The target is an ArnR1-like winged helix-turn-helix domain-containing protein from Nitrososphaerota.

Target sequence: MKYRDRNEIIAQILESANGNRVRLTKIMYDVYLSHTLTKEYVRLLIEKGLIEYLDGERTFKTTVKGMNFLRIHDRVQGLIVGTPTWPRAQEKGSFL

Starting minibinder sequence: SDELEFSEEDWAFARSVAENEEYNPEYFGDNQILAFVSESGELISEDALREMMDLLRENPGYKRVIILQRIGDREYLYLVTKDGYGTRELPQ

This is the structural model for those sequences.
């Protein structure tokens, strides 16, 4: 099993919740994390303003700040030769 | 040259962040620091490091890129800021 650094895990969570509101279980399955770890990451991301919790619906959505993190993270990753490209849900093509 | 001399404290901090040995919300997921682990067989080029400098200049909410690279049994640590970069082979 390949090891993911924490910023790659964060990027995968933000991609999972990008564009559409999602429940925690979708994030868990998209990123292959335990419930406990998923909650810990999402709490941090809310605190940092990268994801928002939509009260009353118990759903999450990546913010504009979170989308900017994704863009910058992907640019740096593309400059690093030999870094594994982790599978990600894309906003359109990955949800078919 | 865009190489900078970073302090031993800077390098120790960079290693700690890159290795993810402690959960630290101030650094993890922070807009200021981007950390990566690479298992590339090639050292990161100076041109790539300069492009990372440019990216940080264009995005002032991000202050540092930190990269831990493993090549065989050797490890290299990269630290990039808007003002320059540094590369260090970690001791065995």
């Amino acid at each position: 099993m390949k090891y993911r650094d924490r910023n790659e895990i964060i990027a995968q969570i933000l991609e999972s919740a990008n564009g559409n509101r999602v429940r925690l279980t979708k994030i868990m399955y998209d990123v292959y994390l335990s419930h406990t770890l998923t909650k810990e990451y999402v709490r941090l991301l809310i605190e940092k303003g990268l994801i928002e919790y939509l009260d009353g619906e118990r759903t999450f959505k990546t913010t504009v700040k979170g989308m900017n993190f994704l863009r910058i993270h992907d640019r740096v990753q593309g400059l690093i030769v030999g870094t594994p490209t982790w599978p990600r849900a894309q906003e359109k093509g990955s949800f078919l | 040259s865009d190489e900078l001399e970073f302090s031993e404290e800077d390098w120790a901090f960079a290693r700690s962040v890159a290795e993810n040995e402690e959960y630290n919300p101030e650094y993890f997921g922070d807009n200021q620091i981007l950390a990566f682990v690479s298992e590339s067989g090639e050292l990161i080029s100076e041109d790539a490091l300069r492009e990372m400098m440019d990216l940080l200049r264009e995005n002032p909410g991000y202050k540092r890129v930190i990269i831990l690279q493993r090549i065989g049994d050797r490890e290299y640590l990269y630290l990039v800021t808007k003002d320059g970069y540094g590369t260090r082979e970690l001791p065995q």

All structures and binding effects here are computed predictions, not experimental measurements.

May I ask whether N20D, in the binder's first helix, loosens its hold on the target? No, the predicted hold is about the same. The asparagine only grazes the target's R6, whereas the negatively charged aspartate forms a salt bridge with it. An exposed charge pair may gain little over contact with water, and the starting design stays.

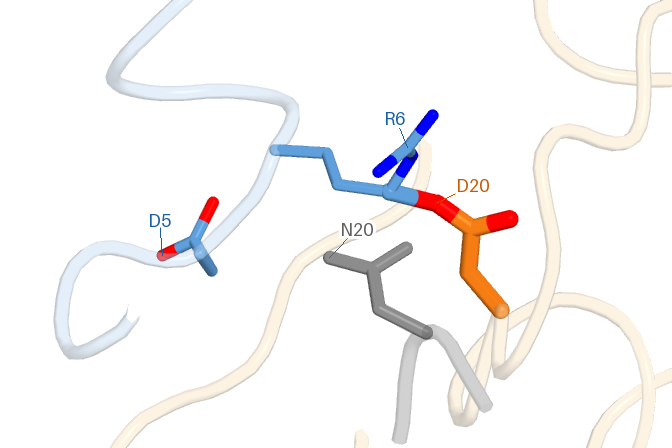
N20D is shown near the target's D5 and R6, with the old side chain gray, the new one orange and target residues blue. In every panel, a dashed line is a polar contact in that particular model; the discussion ignores those that don't recur across predictions.

Consider A35K and I44Y together: do they raise, lower or preserve binding? They roughly preserve it, by prediction. In the binder's first strand, K35 keeps the backbone hydrogen bond to the target's N7 and adds contact with D5. In a binder loop, Y44 rests against the target's I80, as the isoleucine does, and also hydrogen-bonds to its backbone. Neither substitution is kept.

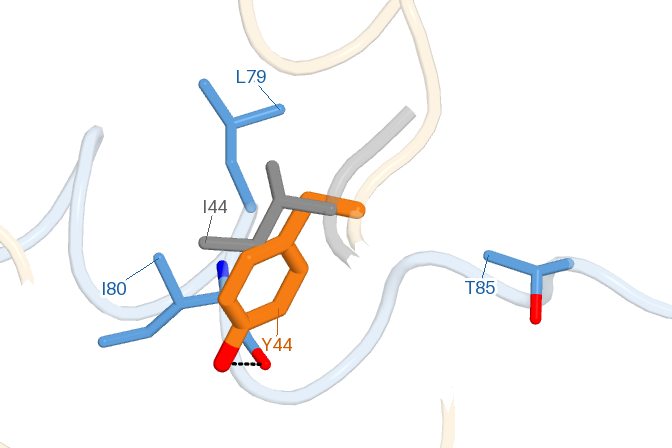
I44Y is shown with the target's L79, I80 and T85.

How would you rate F36Y, also in the first strand? It is plainly beneficial to predicted binding. The phenylalanine lies against the target's H73, V76, Q77 and I80. Tyrosine trades Q77 for N7, keeps the rest and hydrogen-bonds to H73. A ring with a hydroxyl seems to suit this partly greasy, partly polar site, and the variant becomes the best design so far.

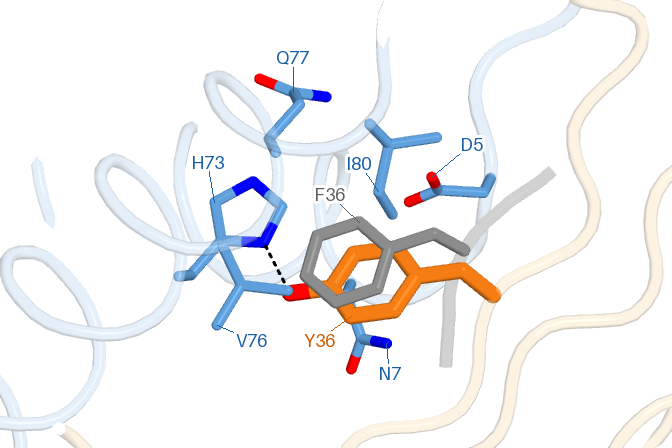
F36Y is shown among the target's D5, N7, H73, V76, Q77 and I80.

Can the Y23F variant out-bind the best design so far? No, the prediction is roughly a tie. This binder loop residue touches the target's Y41 and L44, and without its hydroxyl it also reaches R6 and I10. Meanwhile the binder's F28 exchanges the target's L44 for F69. Contacts seem to be redistributed with little net gain, and Y23 stays.

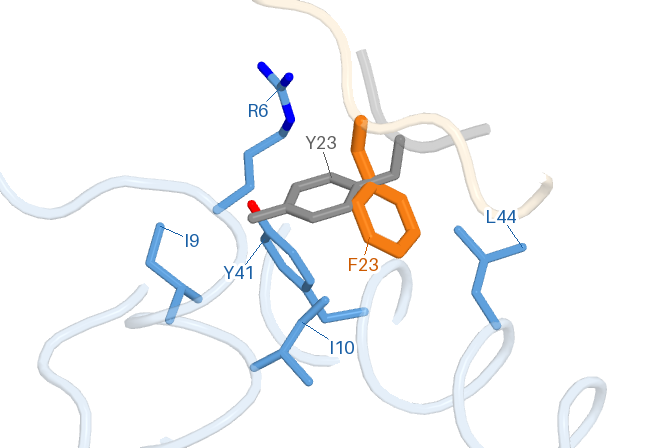
Y23F is shown with the target's R6, I9, I10, Y41 and L44.

Do F28W, M52W and Y62P together strengthen binding? No, predicted binding is far weaker, and the variant cannot be placed reliably on the target. Beforehand, F28 in the binder's second helix meets the target's I10, L44 and K48, M52 in the third helix meets L79, and Y62 in a loop meets F69 and I72. The tryptophans may crowd the interface, and proline removes an aromatic ring while constraining the backbone, but the blame cannot be divided.

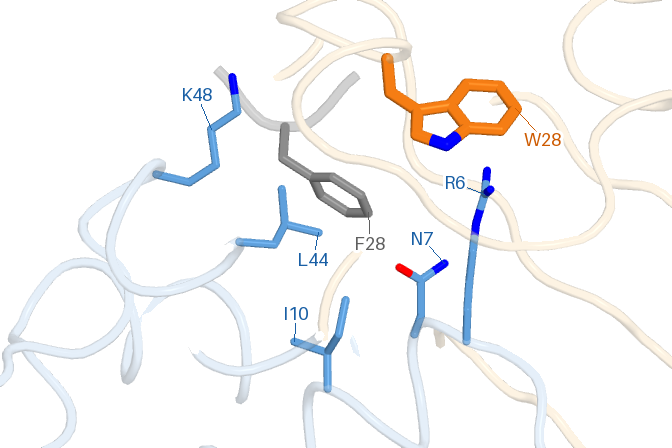
F28W is shown near the target's R6, N7, I10, L44 and K48, with the variant laid onto the earlier design's pose.

Does the pair E26D and L55Q reduce the binder's hold? Yes, the predicted hold is greatly reduced. Position 26, in the second helix, has no lasting target contact either way. Position 55, in the third, touches the target's R75 as leucine or glutamine, while the binder's I44 loses the target's I80. Polar glutamine may cover the hydrocarbon stem of R75 less well, but the contacts hardly explain so large a drop.

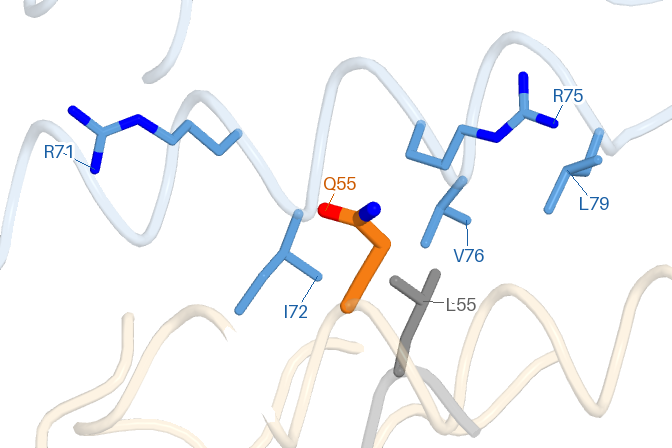
L55Q is shown with the target's R71, I72, R75, V76 and L79.

Take the loop substitutions E22L and Y62W: does binding rise, fall or hold? It plainly rises in the prediction. L22 gives up a backbone hydrogen bond to the target's R6 and only brushes it. Where Y62 covers the target's F69 and I72, tryptophan also reaches L50, K65 and N68 and hydrogen-bonds to the K65 backbone. The binder's G29 gains a backbone hydrogen bond to K65, and its D30 a salt bridge with the target's K48. The broader ring is the likelier contributor, though this trial cannot separate the two. Both enter the best design so far.

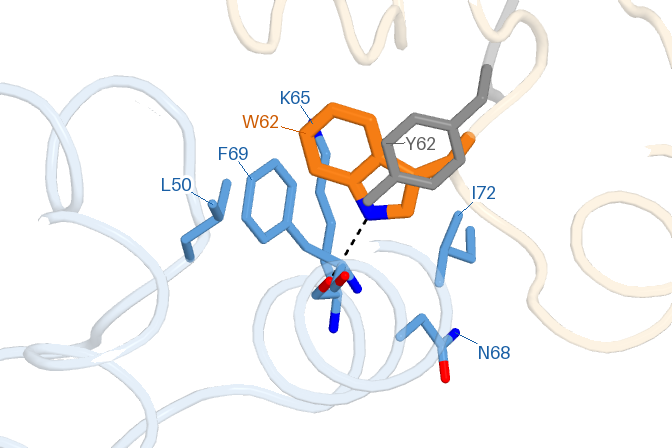
Y62W is shown among the target's L50, K65, N68, F69 and I72.

What rating would you give Q32Y, A35R and W62Y together? They are plainly harmful to predicted binding, and the binder shifts position. In the first strand, Y32 replaces a glutamine with no stable contact, lying against the target's N7, F69, I72, H73 and V76 and hydrogen-bonding to N7 and H73. But R35 loses the backbone bond to N7, and Y62 retains only the target's N68 and I72. The losses apparently outweigh the new contacts, and the set is dropped.

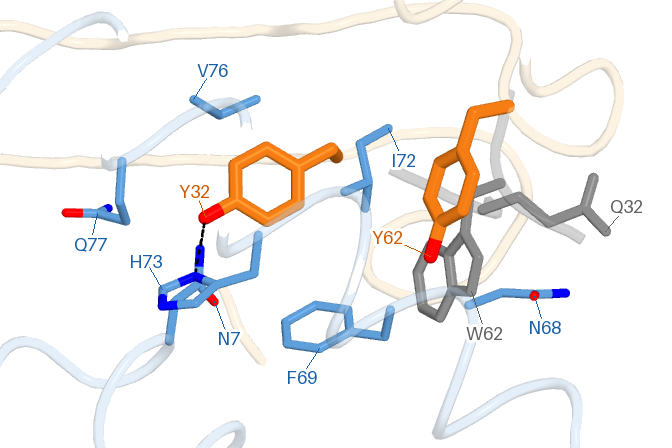
W62Y and Q32Y are shown with the target's N7, N68, F69, I72, H73, V76 and Q77.

Can E39F, in a binder loop, out-bind the best design so far? No, it is predicted to fall far short. The glutamate skims the target's K2, and the phenylalanine finds no lasting partner. The binder's backbone gains hydrogen bonds to the target's R6, but its P25 loses L44 and its F28 loses F69. An acid may suit the target's basic N-terminal stretch better than a greasy ring, though so faint a contact explains little.

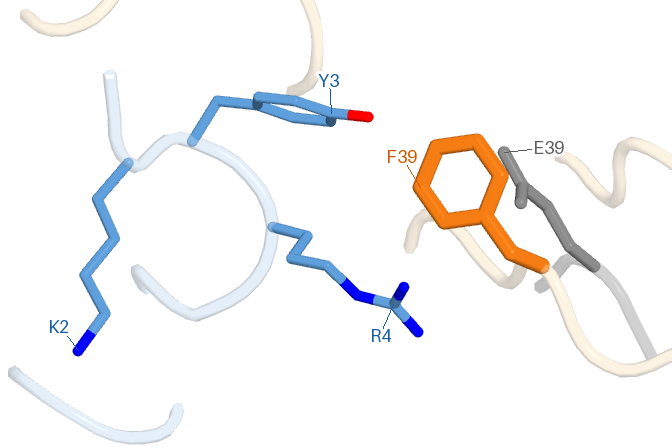
E39F is shown near the target's K2, Y3 and R4.

Does combining L34F, E51Q and M52E strengthen binding? No, predicted binding weakens sharply, and no dependable bound arrangement emerges. Beforehand, L34 in the first strand sits against the target's F69, I72 and H73. In the third helix, E51 touches the target's L79 and forms a salt bridge with R75, while M52 covers V76 and L79. The variant adds bulk, removes the bridging charge and puts an acid against hydrophobic side chains, any of which could be costly.

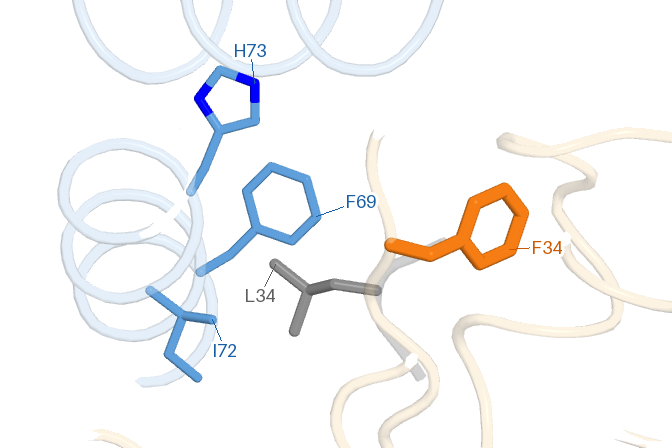
L34F is shown with the target's F69, I72 and H73.

Do P25D and Y36M weaken the hold on the target? Yes, the modelled hold is much weaker. In the second helix, P25 leans on the target's L44, whereas aspartate only grazes K48. M36 touches the target's H73, V76 and Q77 but loses N7, I80 and the hydrogen bond to H73. The binder's D30 also loses its salt bridge. Both substitutions remove a ring from the interface, and either may be responsible.

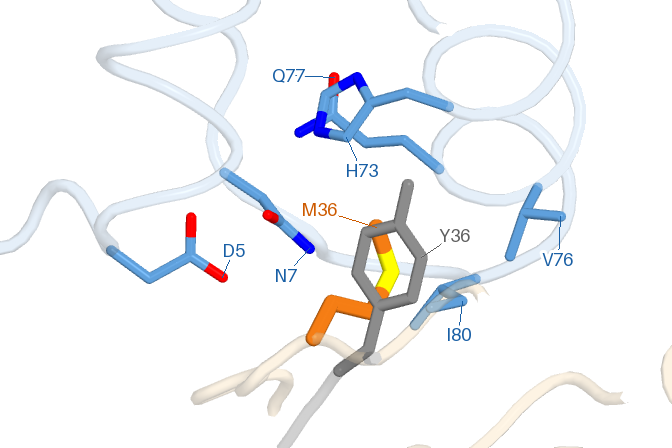
Y36M is shown among the target's D5, N7, H73, V76, Q77 and I80.

Consider L22A with L55W: is binding raised, lowered or preserved? Predicted binding is lowered a great deal. Position 22 remains at the fringe of the target's R6. L55 touches the target's I72 and R75, but tryptophan keeps only I72, and the binder shifts, its F28 losing the target's L45 and L50. The large ring may not fit where leucine does, although its effect is not isolated.

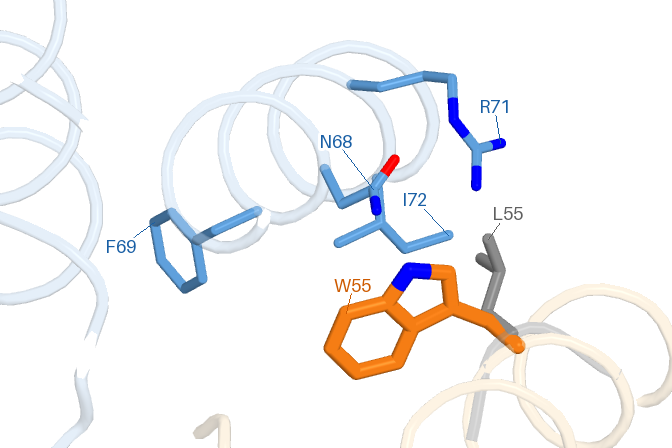
L55W is shown near the target's N68, F69, R71 and I72, with the old binder laid onto the new pose.

How do the loop substitutions D30W and W62I rate? They are very harmful to predicted binding. W30 gives up the salt bridge with the target's K48 and finds nothing lasting in return. I62 keeps only the target's I72, losing L50, K65, N68, F69 and the hydrogen bond. Isoleucine is hydrophobic, but probably too small to span that surface, and the lost charge pair may add to the cost.

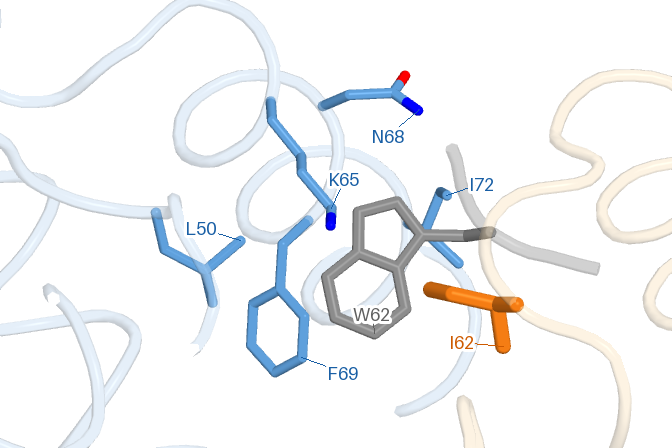
W62I is shown with the target's L50, K65, N68, F69 and I72.

Can a variant with L22I and F28Q out-bind the best design so far? No, it falls far short in the prediction. I22 loses only a glancing contact with the target's R6. F28, however, nestles among the target's I10, L44, L45, L50 and F69, and glutamine holds on to none of them. Putting a polar amide in place of the ring that fills this hydrophobic patch is the likelier cause.

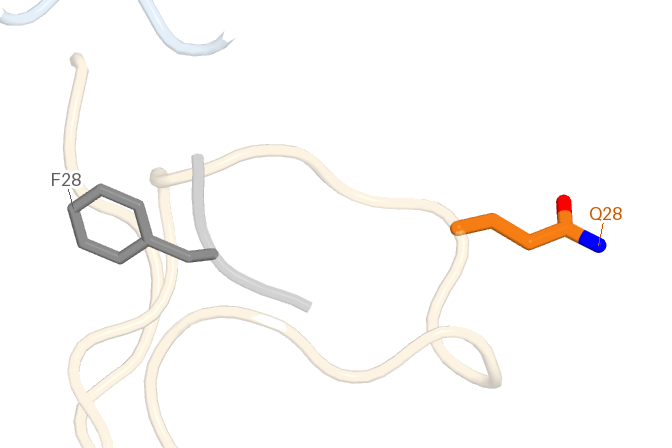
F28Q is shown with the old binder laid onto the new pose and no target residue close enough to be drawn.

Does A35R alone strengthen binding? No, computed binding becomes far weaker. The backbone bond to the target's N7 survives, but the arginine side chain adds no contact. Elsewhere the binder's G29, D30 and L34 lose the target's K65, K48 and H73, respectively, while its N59 and W62 gain hydrogen bonds to N68. Lysine is tolerated here alongside I44Y, so positive charge alone is an unlikely explanation, and the contacts leave the cause unclear.

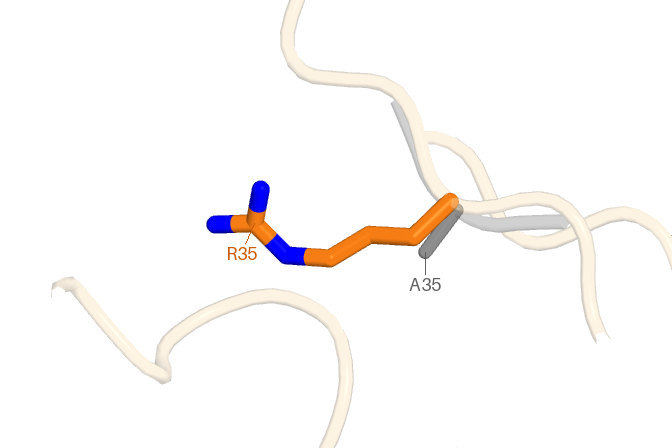
A35R is shown with the old binder laid onto the new pose and no target residue near enough to appear.

And does W62Y alone reduce the hold? Yes, the predicted hold is plainly reduced. Tyrosine keeps the target's F69 and I72 but loses L50, K65, N68 and the hydrogen bond to the K65 backbone. Because nothing else is substituted, this trial isolates the value of tryptophan, probably its wider face and its ring NH donor. W62 stays.

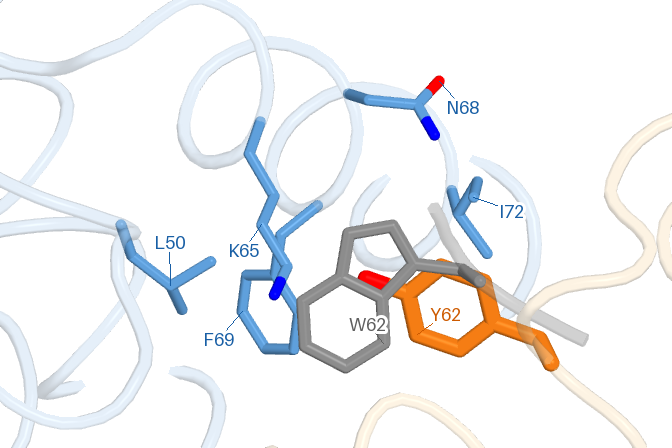
W62Y is shown among the target's L50, K65, N68, F69 and I72.

Now take G29E, Q32Y and A35R: does binding rise, fall or hold? Predicted binding plainly rises, and the binder settles into a shifted position. In the second helix, E29 keeps the backbone bond to the target's K65 and adds contact with K48, which the binder's D30 releases. Y32 goes from no stable contact to lying against the target's N7, F69, I72, H73 and V76, with hydrogen bonds to H73 and Q77. R35 leaves N7 to pair backbone to backbone with the target's T85 and touch P87.

A35R is unfavorable alone, and the earlier set containing Q32Y and A35R lacks both W62 and E29. The gain therefore seems to depend on the combination, and all three substitutions enter the best design so far.

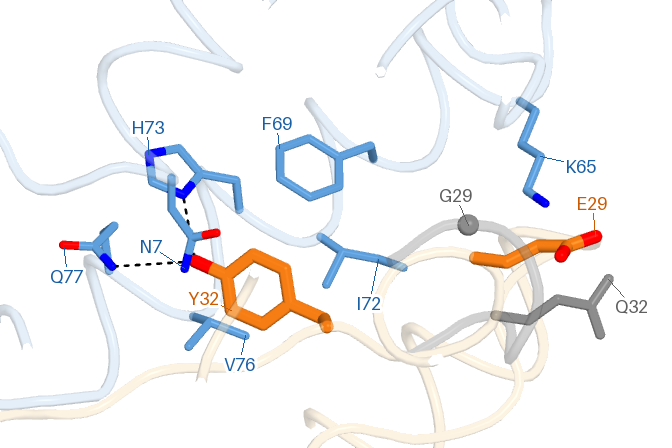
Q32Y and G29E are shown near the target's N7, K65, F69, I72, H73, V76 and Q77, with the old binder laid onto the new pose.

How would you rate E21A, in a binder loop? It is about neutral for predicted binding. The glutamate rests against the target's W86 and P87, whereas alanine merely brushes R6, and the binder's P25 picks up the target's F95. These outlying contacts seem dispensable or replaceable, and E21 stays.

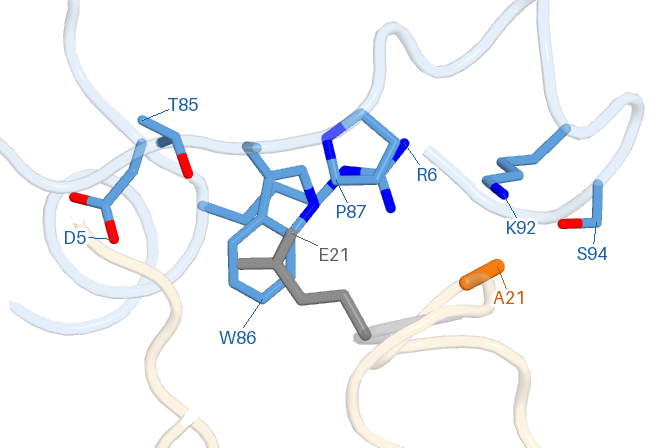
E21A is shown with the target's D5, R6, T85, W86, P87, K92 and S94.

The best design overall carries E22L, G29E, Q32Y, A35R, F36Y and Y62W. It is predicted to bind far better than the start, with a confidently modelled interface.

Final sequence: SDELEFSEEDWAFARSVAENELYNPEYFEDNYILRYVSESGELISEDALREMMDLLRENPGWKRVIILQRIGDREYLYLVTKDGYGTRELPQ

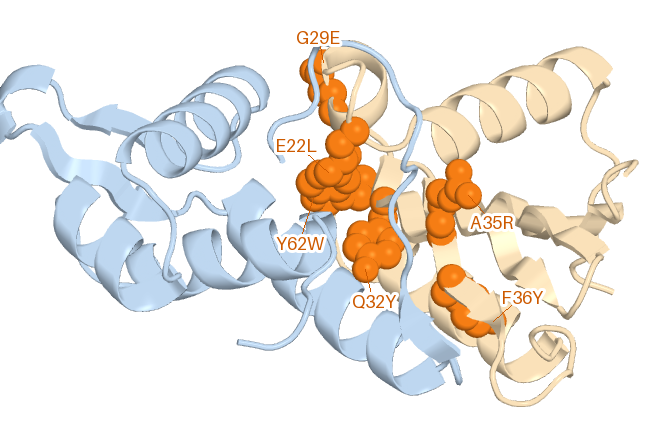
The whole final complex is shown with the target pale blue, the binder pale orange and side chains that differ from the start as orange spheres.

So what does this target want from a binder? The predictions favor aromatic side chains on its hydrophobic surfaces, with hydrogen bonds at their edges. The clearest case is tryptophan at binder position 62, spanning the target's L50, K65, N68, F69 and I72. Phenylalanine at 28 fills the patch around the target's I10, L45, L50 and F69. Tyrosine suits the site beside the target's H73 and V76, supplied first by binder position 36 and finally by 32, with Y36 moving to the target's I80, V81 and G82.

The favored design also keeps hydrophobic M52 and L55 against the target's helix from I72 to L79, with E51 pairing with the target's R75. The binder's R35, V37 and E39 form backbone hydrogen bonds with the target's T85, T83 and V81, respectively.

The predictions argue against a smaller residue at binder position 62, phenylalanine at 39, and arginine at 35 without its accompanying substitutions. They also disfavor polar or oversized replacements at 28, 52 and 55, though these are tested only in combinations. Extra contacts at the rim bring little predicted benefit, so preserve the central side chains and judge each substitution in the company of its neighbors.